A methionine flanked by leucines and aromatic rings marks the site on this target, a DUF4783 domain-containing protein from a Sphingomonadales bacterium. The binder is a helical minibinder of 68 residues. Every structure and outcome here is a computed prediction, and none comes from an assay.

Target sequence: MGVGSALFLSMLVLASYACDATVANTKLISSKSQGSTHGLSLIVRPDDRNDTPDFDKIVKLIRGMRADALLRHAGPRLEVVLGERESTCTNRAAYAMMRNFFEKHPIRNFKVLHQGGGQAAYLMGLYKDQVGETFKVRIFFGVHEGKWEITRLVFR

Starting binder: MAEKELELYKEFFKPNLLYYMRSGQDEAAKAHIEGSENFFKSIKSIPLSKEEIDKIVAEIYEEVKAEL

Backbone model:
């Protein structure tokens, strides 16, 4: 179902073309030397301010299907997984993907299951759309320049 | 019902661990495992002991290693 590349291009007619859909697990790495030397968020910033992301704000944005505001909490590039498709995308491409996801799967309910902190912060929940399809949501955060940013969005 | 919720939490815990290990984030993987008690105790429908949680995590760890 060439849903990866072909559909991807079709969906980005006016959006971005900087989103590279690749296979499985080693694919996120395809832009690793591009993204940033290494560390997509491997760096520990223990001192300044909040030791955790503003989880409540992120949850609110998901519940409101605010793709634009949600992606303002991400850096210039991030990993996005929607269903079976996994890609490393520019922020603009990720916005387009998330906007399309919310249009295709309008929210009925988002239930937060867990919020973790520490060196690696993450948020986990269940997104149910209006026709009852459920997606397991995992959102990963990292610190960049003293600020928490979304580094990976998974709706699967 | 409690078993269904436990399986759901495993379906979140395992992929997170796999992601950290595959991406070389060893400290995050360790922290994720060390946080497992808090993670699985978030399940309201079944009170899990630390011993039960450690067993669950050990099983998940072996599954993850097999998938690396």
């Amino acid at each position: 179902m060439g849903v990866g590349s072909a559909l991807f291009l079709s969906m980005l007619v006016l959006a971005s073309y900087a989103c590279d859909a690749t296979v499985a697990n080693t694919k996120l790495i395809s832009s690793k030397s591009q993204g940033s030397t290494h560390g997509l968020s491997l760096i520990v910033r223990p001192d300044d301010r909040n030791d955790t992301p503003d989880f409540d704000k992120i949850v609110k944005l998901i519940r409101g299907m605010r793709a634009d505001a949600l992606l303002r909490h991400a850096g210039p590039r991030l990993e996005v997984v929607l269903g079976e498709r996994e890609s490393t995308c520019t922020n603009r491409a990720a916005y387009a993907m998330m906007r399309n996801f919310f249009e295709k799967h309008p929210i009925r309910n988002f239930k937060v299951l867990h919020q973790g902190g520490g060196q690696a912060a993450y948020l986990m929940g269940l997104y149910k759309d209006q026709v009852g399809e459920t997606f397991k949501v995992r959102i990963f955060f990292g610190v960049h320049e003293g600020k928490w940013e979304i580094t990976r969005l998974v709706f699967r | 019902m409690a078993e269904k919720e436990l399986e759901l939490y495993k379906e979140f815990f395992k992929p997170n661990l796999l992601y950290y290990m595959r991406s070389g984030q060893d400290e995050a993987a360790k922290a994720h495992i060390e946080g497992s008690e808090n993670f699985f105790k978030s399940i309201k429908s079944i009170p899990l002991s630390k011993e039960e949680i450690d067993k669950i995590v050990a099983e998940i760890y072996e599954e993850v290693k097999a998938e690396l």

That methionine, M124, lies on the target's strands with L113, L126, Y122 and F140, bordered by H114 and the charged E79, K136, R138 and R152. The binder lays helix 1 across this surface, while helix 2 reaches Y122 and H114. Each trial changes the incumbent, the best binder so far, and is compared with it. In the text, residues numbered above 68 are the target's and the rest are the binder's.

Trial 1 is R22A/N38S. R22 in helix 1 has no lasting target contact, and N38 in helix 2 grazes H114. The model says the pair weakens the interface. No reliable pose emerges, which such sparse contacts do not explain.

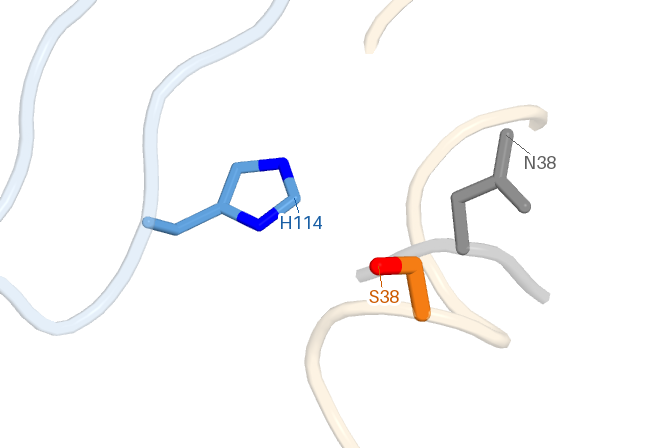
N38S beside target H114, with the old side chain gray, the new one orange and target residues blue. The close-ups each come from a single predicted structure, whose polar contacts are dashed; a bond that most other predictions lack is treated as absent in the text.

Trial 2 is P15A, at a helix 1 proline that only brushes R138. Predicted call: greatly enhanced binding, and P15A is carried forward. A15 rests against R138 and hydrogen-bonds to it through the backbone. Proline lacks an amide hydrogen and strains helices, so alanine probably lets this stretch settle against the target.

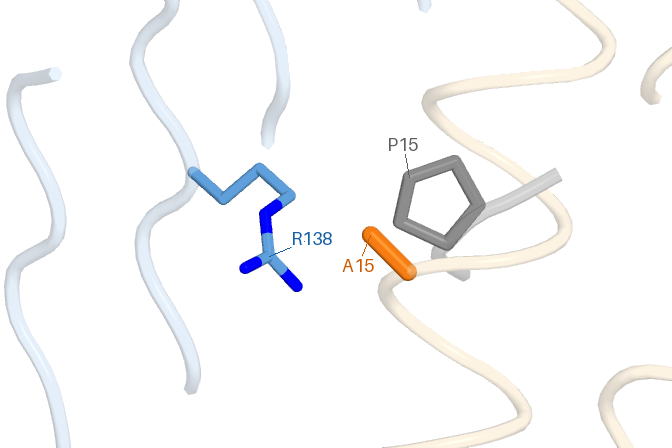
P15A beside target R138.

Trial 3 is Y19V/Y20Q in helix 1. Y19 hydrogen-bonds to E79 and lies against F140 and R152, while Y20 touches A120 and F140 and bonds to the A120 backbone. The complex is likely far looser than the incumbent's. The model cannot place the binder with confidence, plausibly because both rings covering F140 are gone.

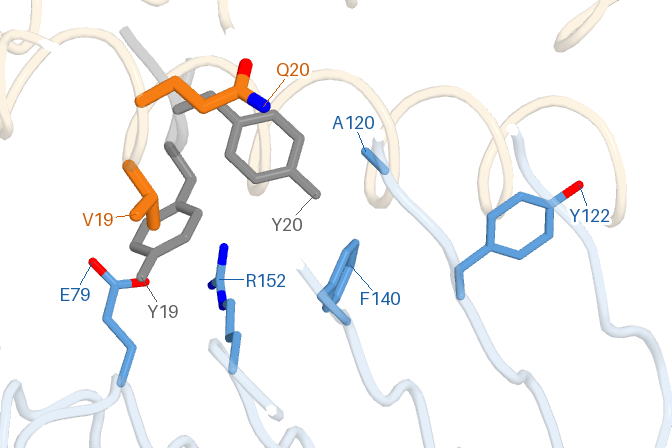
Y19V/Y20Q with target E79, A120, Y122, F140 and R152.

Trial 4 is A15P/I43K. A15 contacts R138, and the loop residue I43 stays off the target. The model says the interface is much weaker. Proline still touches R138, but without the backbone bond. The pose shifts, F12 reaches G125, L8 leaves L113 and K136, and Y9 loses its bond to the L113 backbone. This fits proline disturbing helix 1, though I43K may contribute.

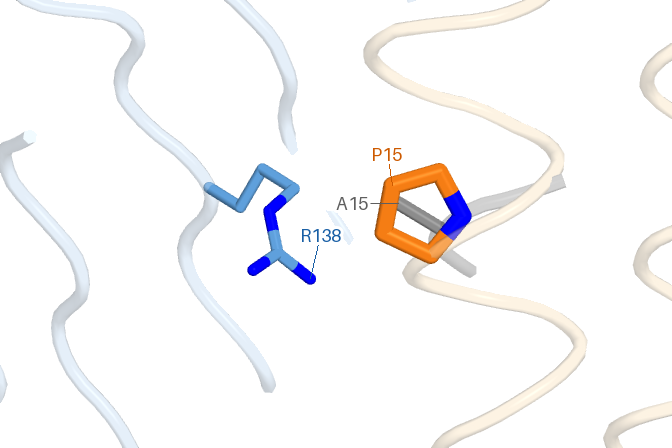
A15P near target R138, with the old binder laid onto the new pose.

Trial 5 is F12D/Y20F. F12 in helix 1 nestles among L113, M124, L126, K136 and R138, and Y20 meets A120 and F140. Predicted call: sharply reduced binding. There is no dependable pose. Burying a carboxylate on a greasy patch is probably costly, and phenylalanine cannot keep Y20's hydrogen bond, so either change could be responsible.

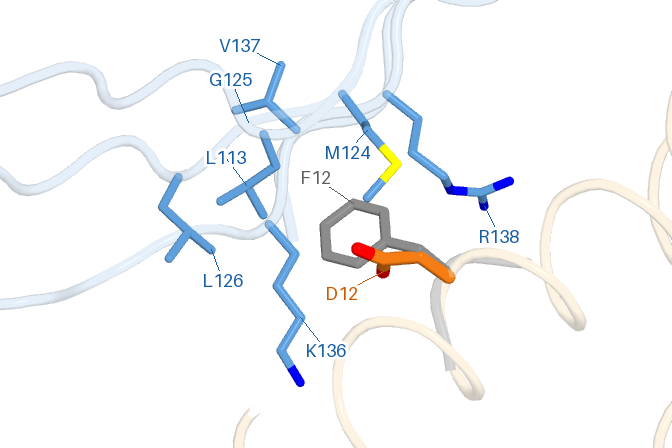
F12D laid onto the earlier pose, with target L113, M124, L126, K136 and R138.

Trial 6 is Y19I/A28M. Y19 engages E79, F140 and R152, and A28 in helix 2 skims A120. This complex is likely much looser, with no convincing placement. Isoleucine, like valine before it, lacks tyrosine's reach and flat face, and methionine may also crowd the A120 loop.

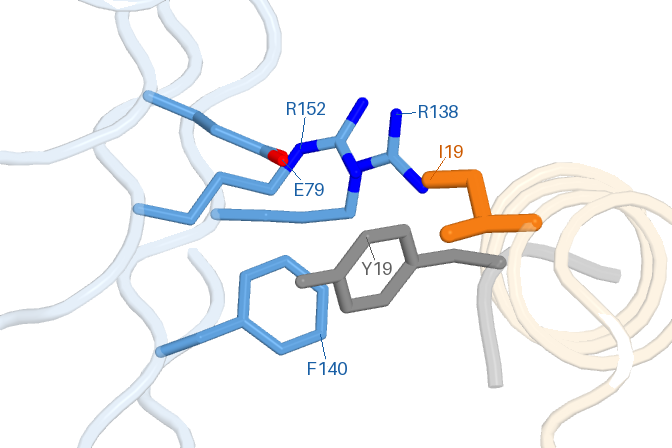
Y19I with target E79, R138, F140 and R152.

Trial 7 is S36V/E62N, in helices 2 and 3, where neither residue holds a target contact. The model says the pair strengthens the interface, and both changes are kept. The new side chains also stay off the target, but the pose shifts and F13 lands on H114 and M124. The L8 contact with K136, the F39 contact with M124 and the S42 bond to H114 disappear. The gain may come indirectly, from how the helices sit together.

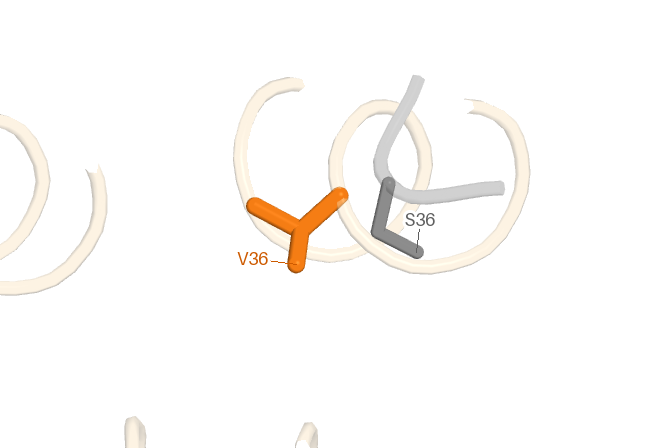
S36V, with no target residue close enough to draw.

Trial 8 is S42K, at a helix 2 serine that no longer engages the target. Predicted call: essentially no effect on binding, so the incumbent stays. Lysine finds no partner either, suggesting a tolerant position in this pose.

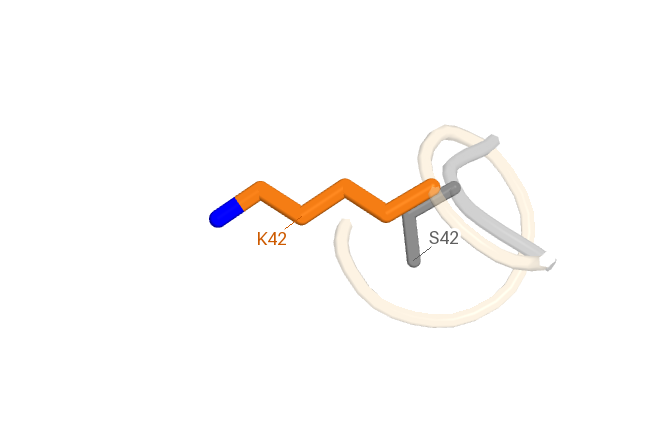
S42K, with no target residue in drawing range.

Trial 9 is Y9F/F12Y. Y9 in helix 1 lies on L113 and M124, next to F12 in its hydrophobic patch. The complex is likely far looser. The binder adopts a different pose, with F9 on A120, and Y12 touching A120, A121 and F140 while bonding to the backbones of A121 and F141. The original patch may have no room for a hydroxyl at position 12, although Y9 loses its own at the same time.

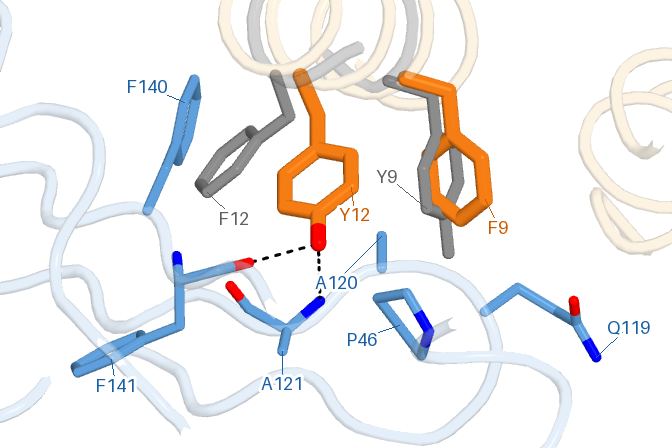
Y9F/F12Y with target A120, A121, F140 and F141, the old binder laid onto the new pose.

Trial 10 is L8Y/Y9A. L8 in helix 1 covers L113 and L126, and Y9 covers L113 and M124. The model says the interface weakens greatly, and it settles on no pose. Tyrosine may be too bulky for the leucine's place, while alanine probably leaves a gap over L113.

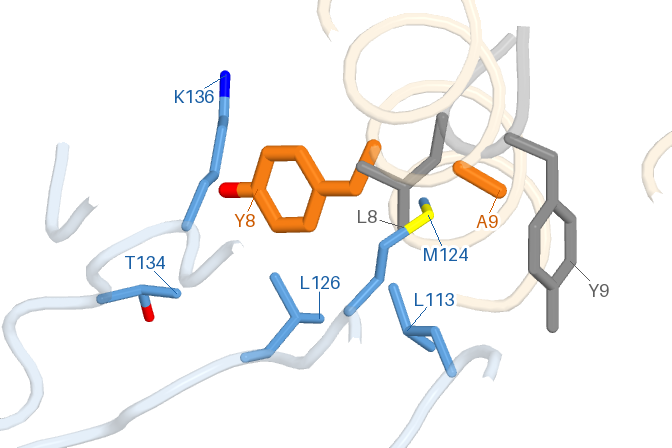
L8Y/Y9A with target L113, M124, L126 and K136.

Trial 11 is F12Y/H32N. F12 fills the patch around M124, and H32 in helix 2 both leans on and hydrogen-bonds to Y122. Predicted call: a large loss of binding. No trustworthy pose is found. Tyrosine at 12 is again suspect, but asparagine also gives up the ring that meets Y122.

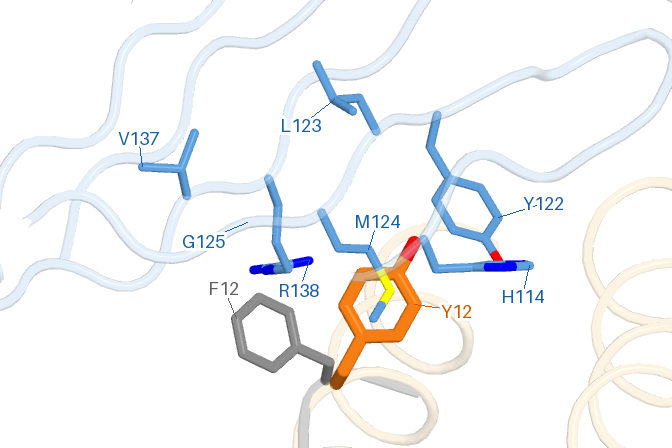
F12Y laid onto the earlier pose, with target H114, Y122, M124 and R138.

Trial 12 is F12W/Y20F. F12 sits over M124 and its neighbors, while Y20 now contacts Y122 as well as A120 and F140. The complex is likely much looser, and its geometry is uncertain. Tryptophan may overfill the patch, but Y20F again removes the hydroxyl available to the A120 backbone, so the causes cannot be separated.

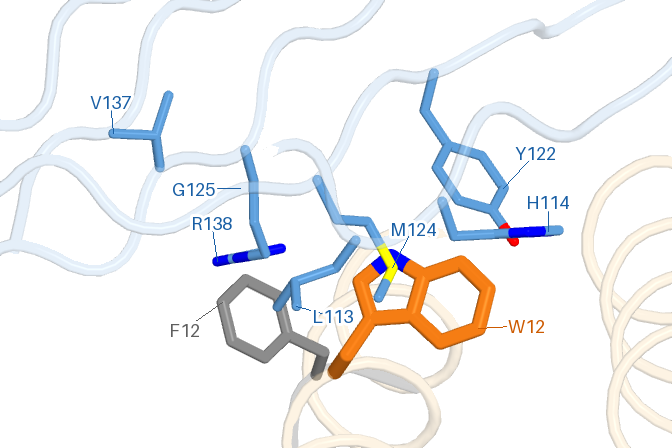
F12W laid onto the earlier pose, with target L113, Y122, M124 and R138.

Trial 13 is Y9F/F39Y. Y9 touches L113 and M124, and F39 in helix 2 rests on H114. The model says the interface is far weaker. Y39 keeps H114, but F9 retains only L113, and the shifted pose breaks the bond from Y20 to A120. Either hydroxyl change might alter how the helices seat, and the contacts do not say which.

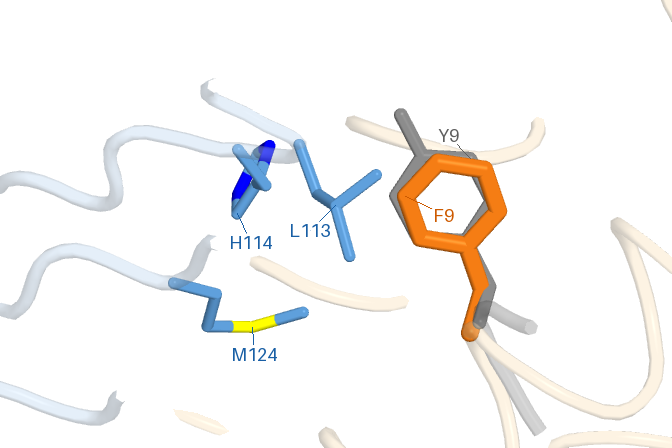
Y9F with target L113, H114 and M124.

Trial 14 is E27A, at a helix 2 glutamate with no persistent target contact. Predicted call: binding about the same, and the change is not kept. Alanine makes no contact either, so the charge seems to matter little.

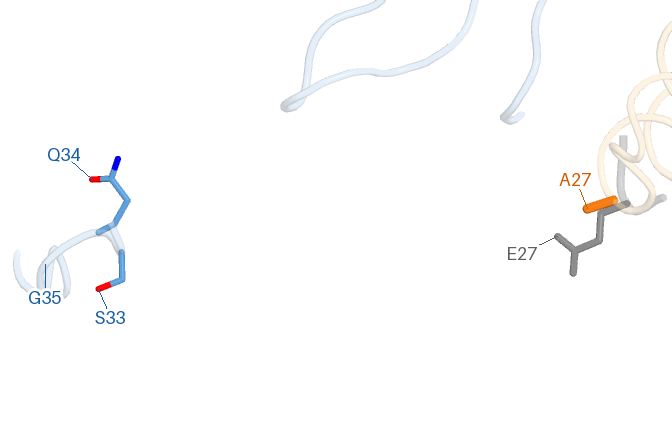
E27A near the target's S33, Q34 and G35.

Trial 15 is N16F/E27M. N16 in helix 1 hydrogen-bonds to R138 and touches F140, while E27 is unengaged. The complex is likely looser than the incumbent's. F16 spreads over Y122, M124, R138 and F140, and M27 reaches Q119. As the pose shifts, Y19 regains a bond to E79, but the bonds from position 16 to R138 and from Y20 to A120 are lost. The extra packing apparently does not repay those losses.

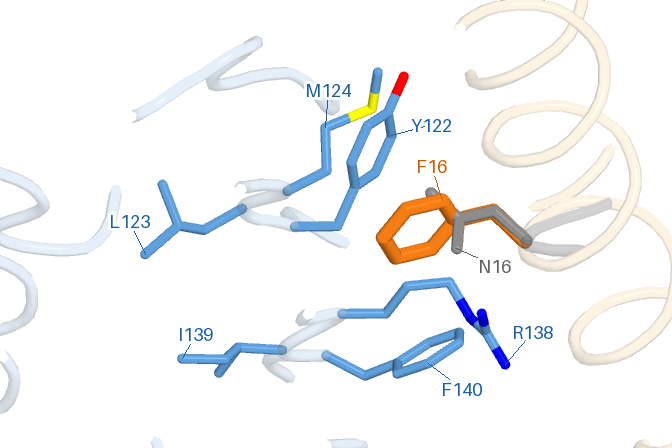
N16F with target Y122, M124, R138 and F140, the old binder laid onto the new pose.

Trial 16 is F12Q/F13I. F12 occupies its usual patch, and neighboring F13 lies on H114 and M124. The model says the interface weakens severely, leaving no credible pose. Removing both rings from M124 and introducing a polar amide probably undoes the hydrophobic center.

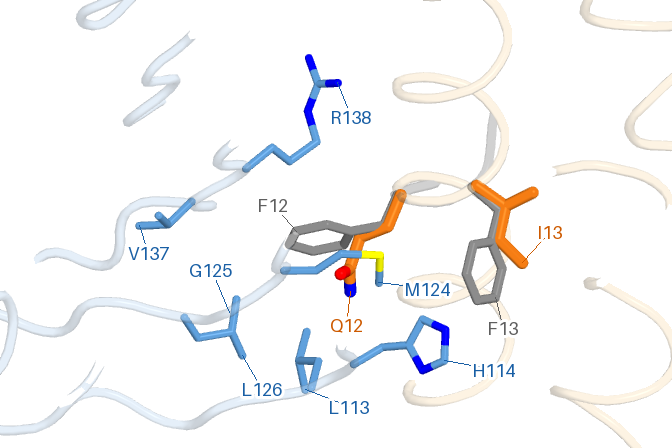
F12Q/F13I laid onto the earlier pose, with target L113, H114, M124, L126 and R138.

Trial 17 is E3Q/S42G, in helices 1 and 2, both free of target contacts. Predicted call: no real difference in binding, so the incumbent stands. Neither replacement engages the target, and position 42 again appears permissive.

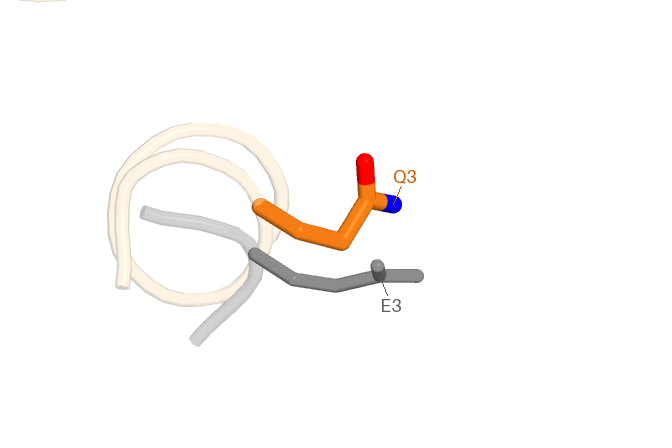
E3Q, with no target residue near enough to show.

Trial 18 is I33L/N38K, at helix 2 residues that make no regular contact with the target. The complex is likely tighter, and this variant becomes the incumbent. Neither new side chain reaches the target, so contacts do not explain the gain. Leucine and lysine both favor helices more than the residues they replace, which may steady helix 2.

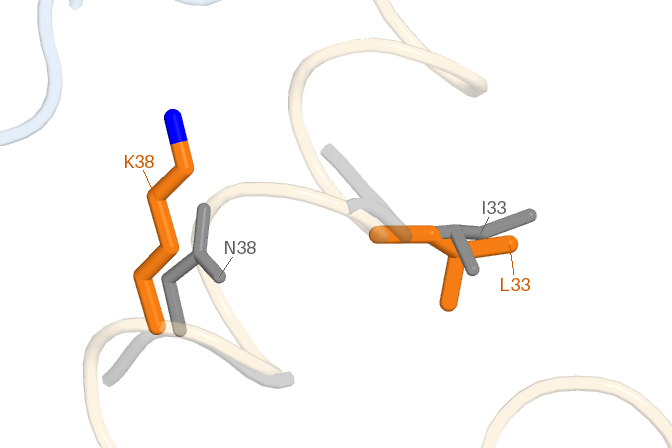
I33L/N38K, with no target residue close enough to draw.

Trial 19 is F13M/Q25L. F13 covers H114 and M124, and Q25 sits in a loop without target contacts. The model says the interface is much weaker. M13 keeps both partners and L25 gains none, but the pose shifts: N16 meets M124, L8 leaves L113, and Y9 leaves M124. A rigid ring may seat helix 1 better than flexible methionine, though the loop change could also matter.

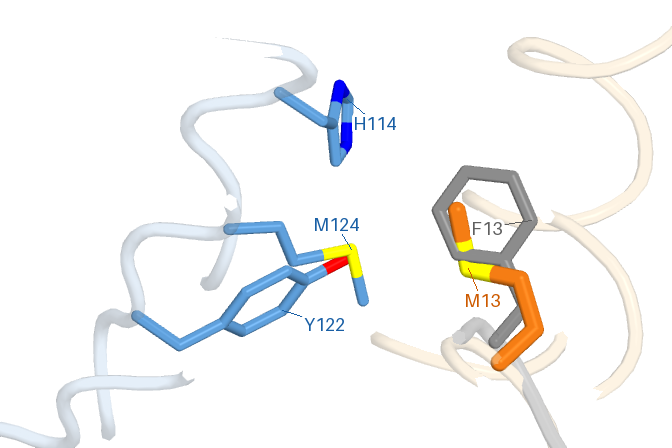
F13M with target H114, Y122 and M124.

The best design overall comes from trial 18 and carries P15A/I33L/S36V/N38K/E62N. It is predicted to bind far better than the start, with a confidently modelled interface.

Final binder: MAEKELELYKEFFKANLLYYMRSGQDEAAKAHLEGVEKFFKSIKSIPLSKEEIDKIVAEIYNEVKAEL

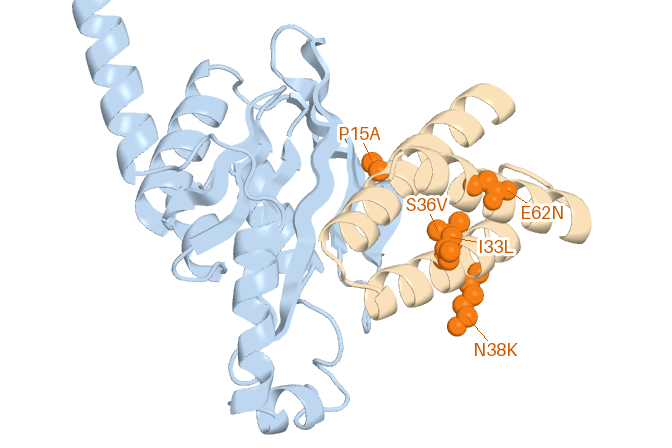
The final complex, with the target pale blue, the binder pale orange and side chains that differ from the start as orange spheres.

The predictions favor a proline-free helix 1 that lays hydrophobic side chains across the target's strands. Leucine at 8 and tyrosine at 9 cover L113, phenylalanine at 12 fills the patch between L113, M124, L126, K136 and R138, and phenylalanine at 13 spans H114 and M124. Near R138, they favor alanine at 15 and a hydrogen-bonding asparagine at 16. Tyrosines at 19 and 20 cover F140 and extend to R152, A120 and Y122. From helix 2, histidine at 32 meets Y122 and phenylalanine at 39 meets H114.

The changes to avoid are proline at 15, polar or larger residues at 12, branched aliphatic residues at 19, and loss of the hydroxyl at 9 or 20. Most of these warnings rest on paired changes, and only P15A has an isolated benefit. Extra contacts alone do not ensure better predicted binding. Positions 3, 27 and 42 tolerate some substitutions, and other positions off the interface, especially in helix 2, are worth exploring for indirect gains.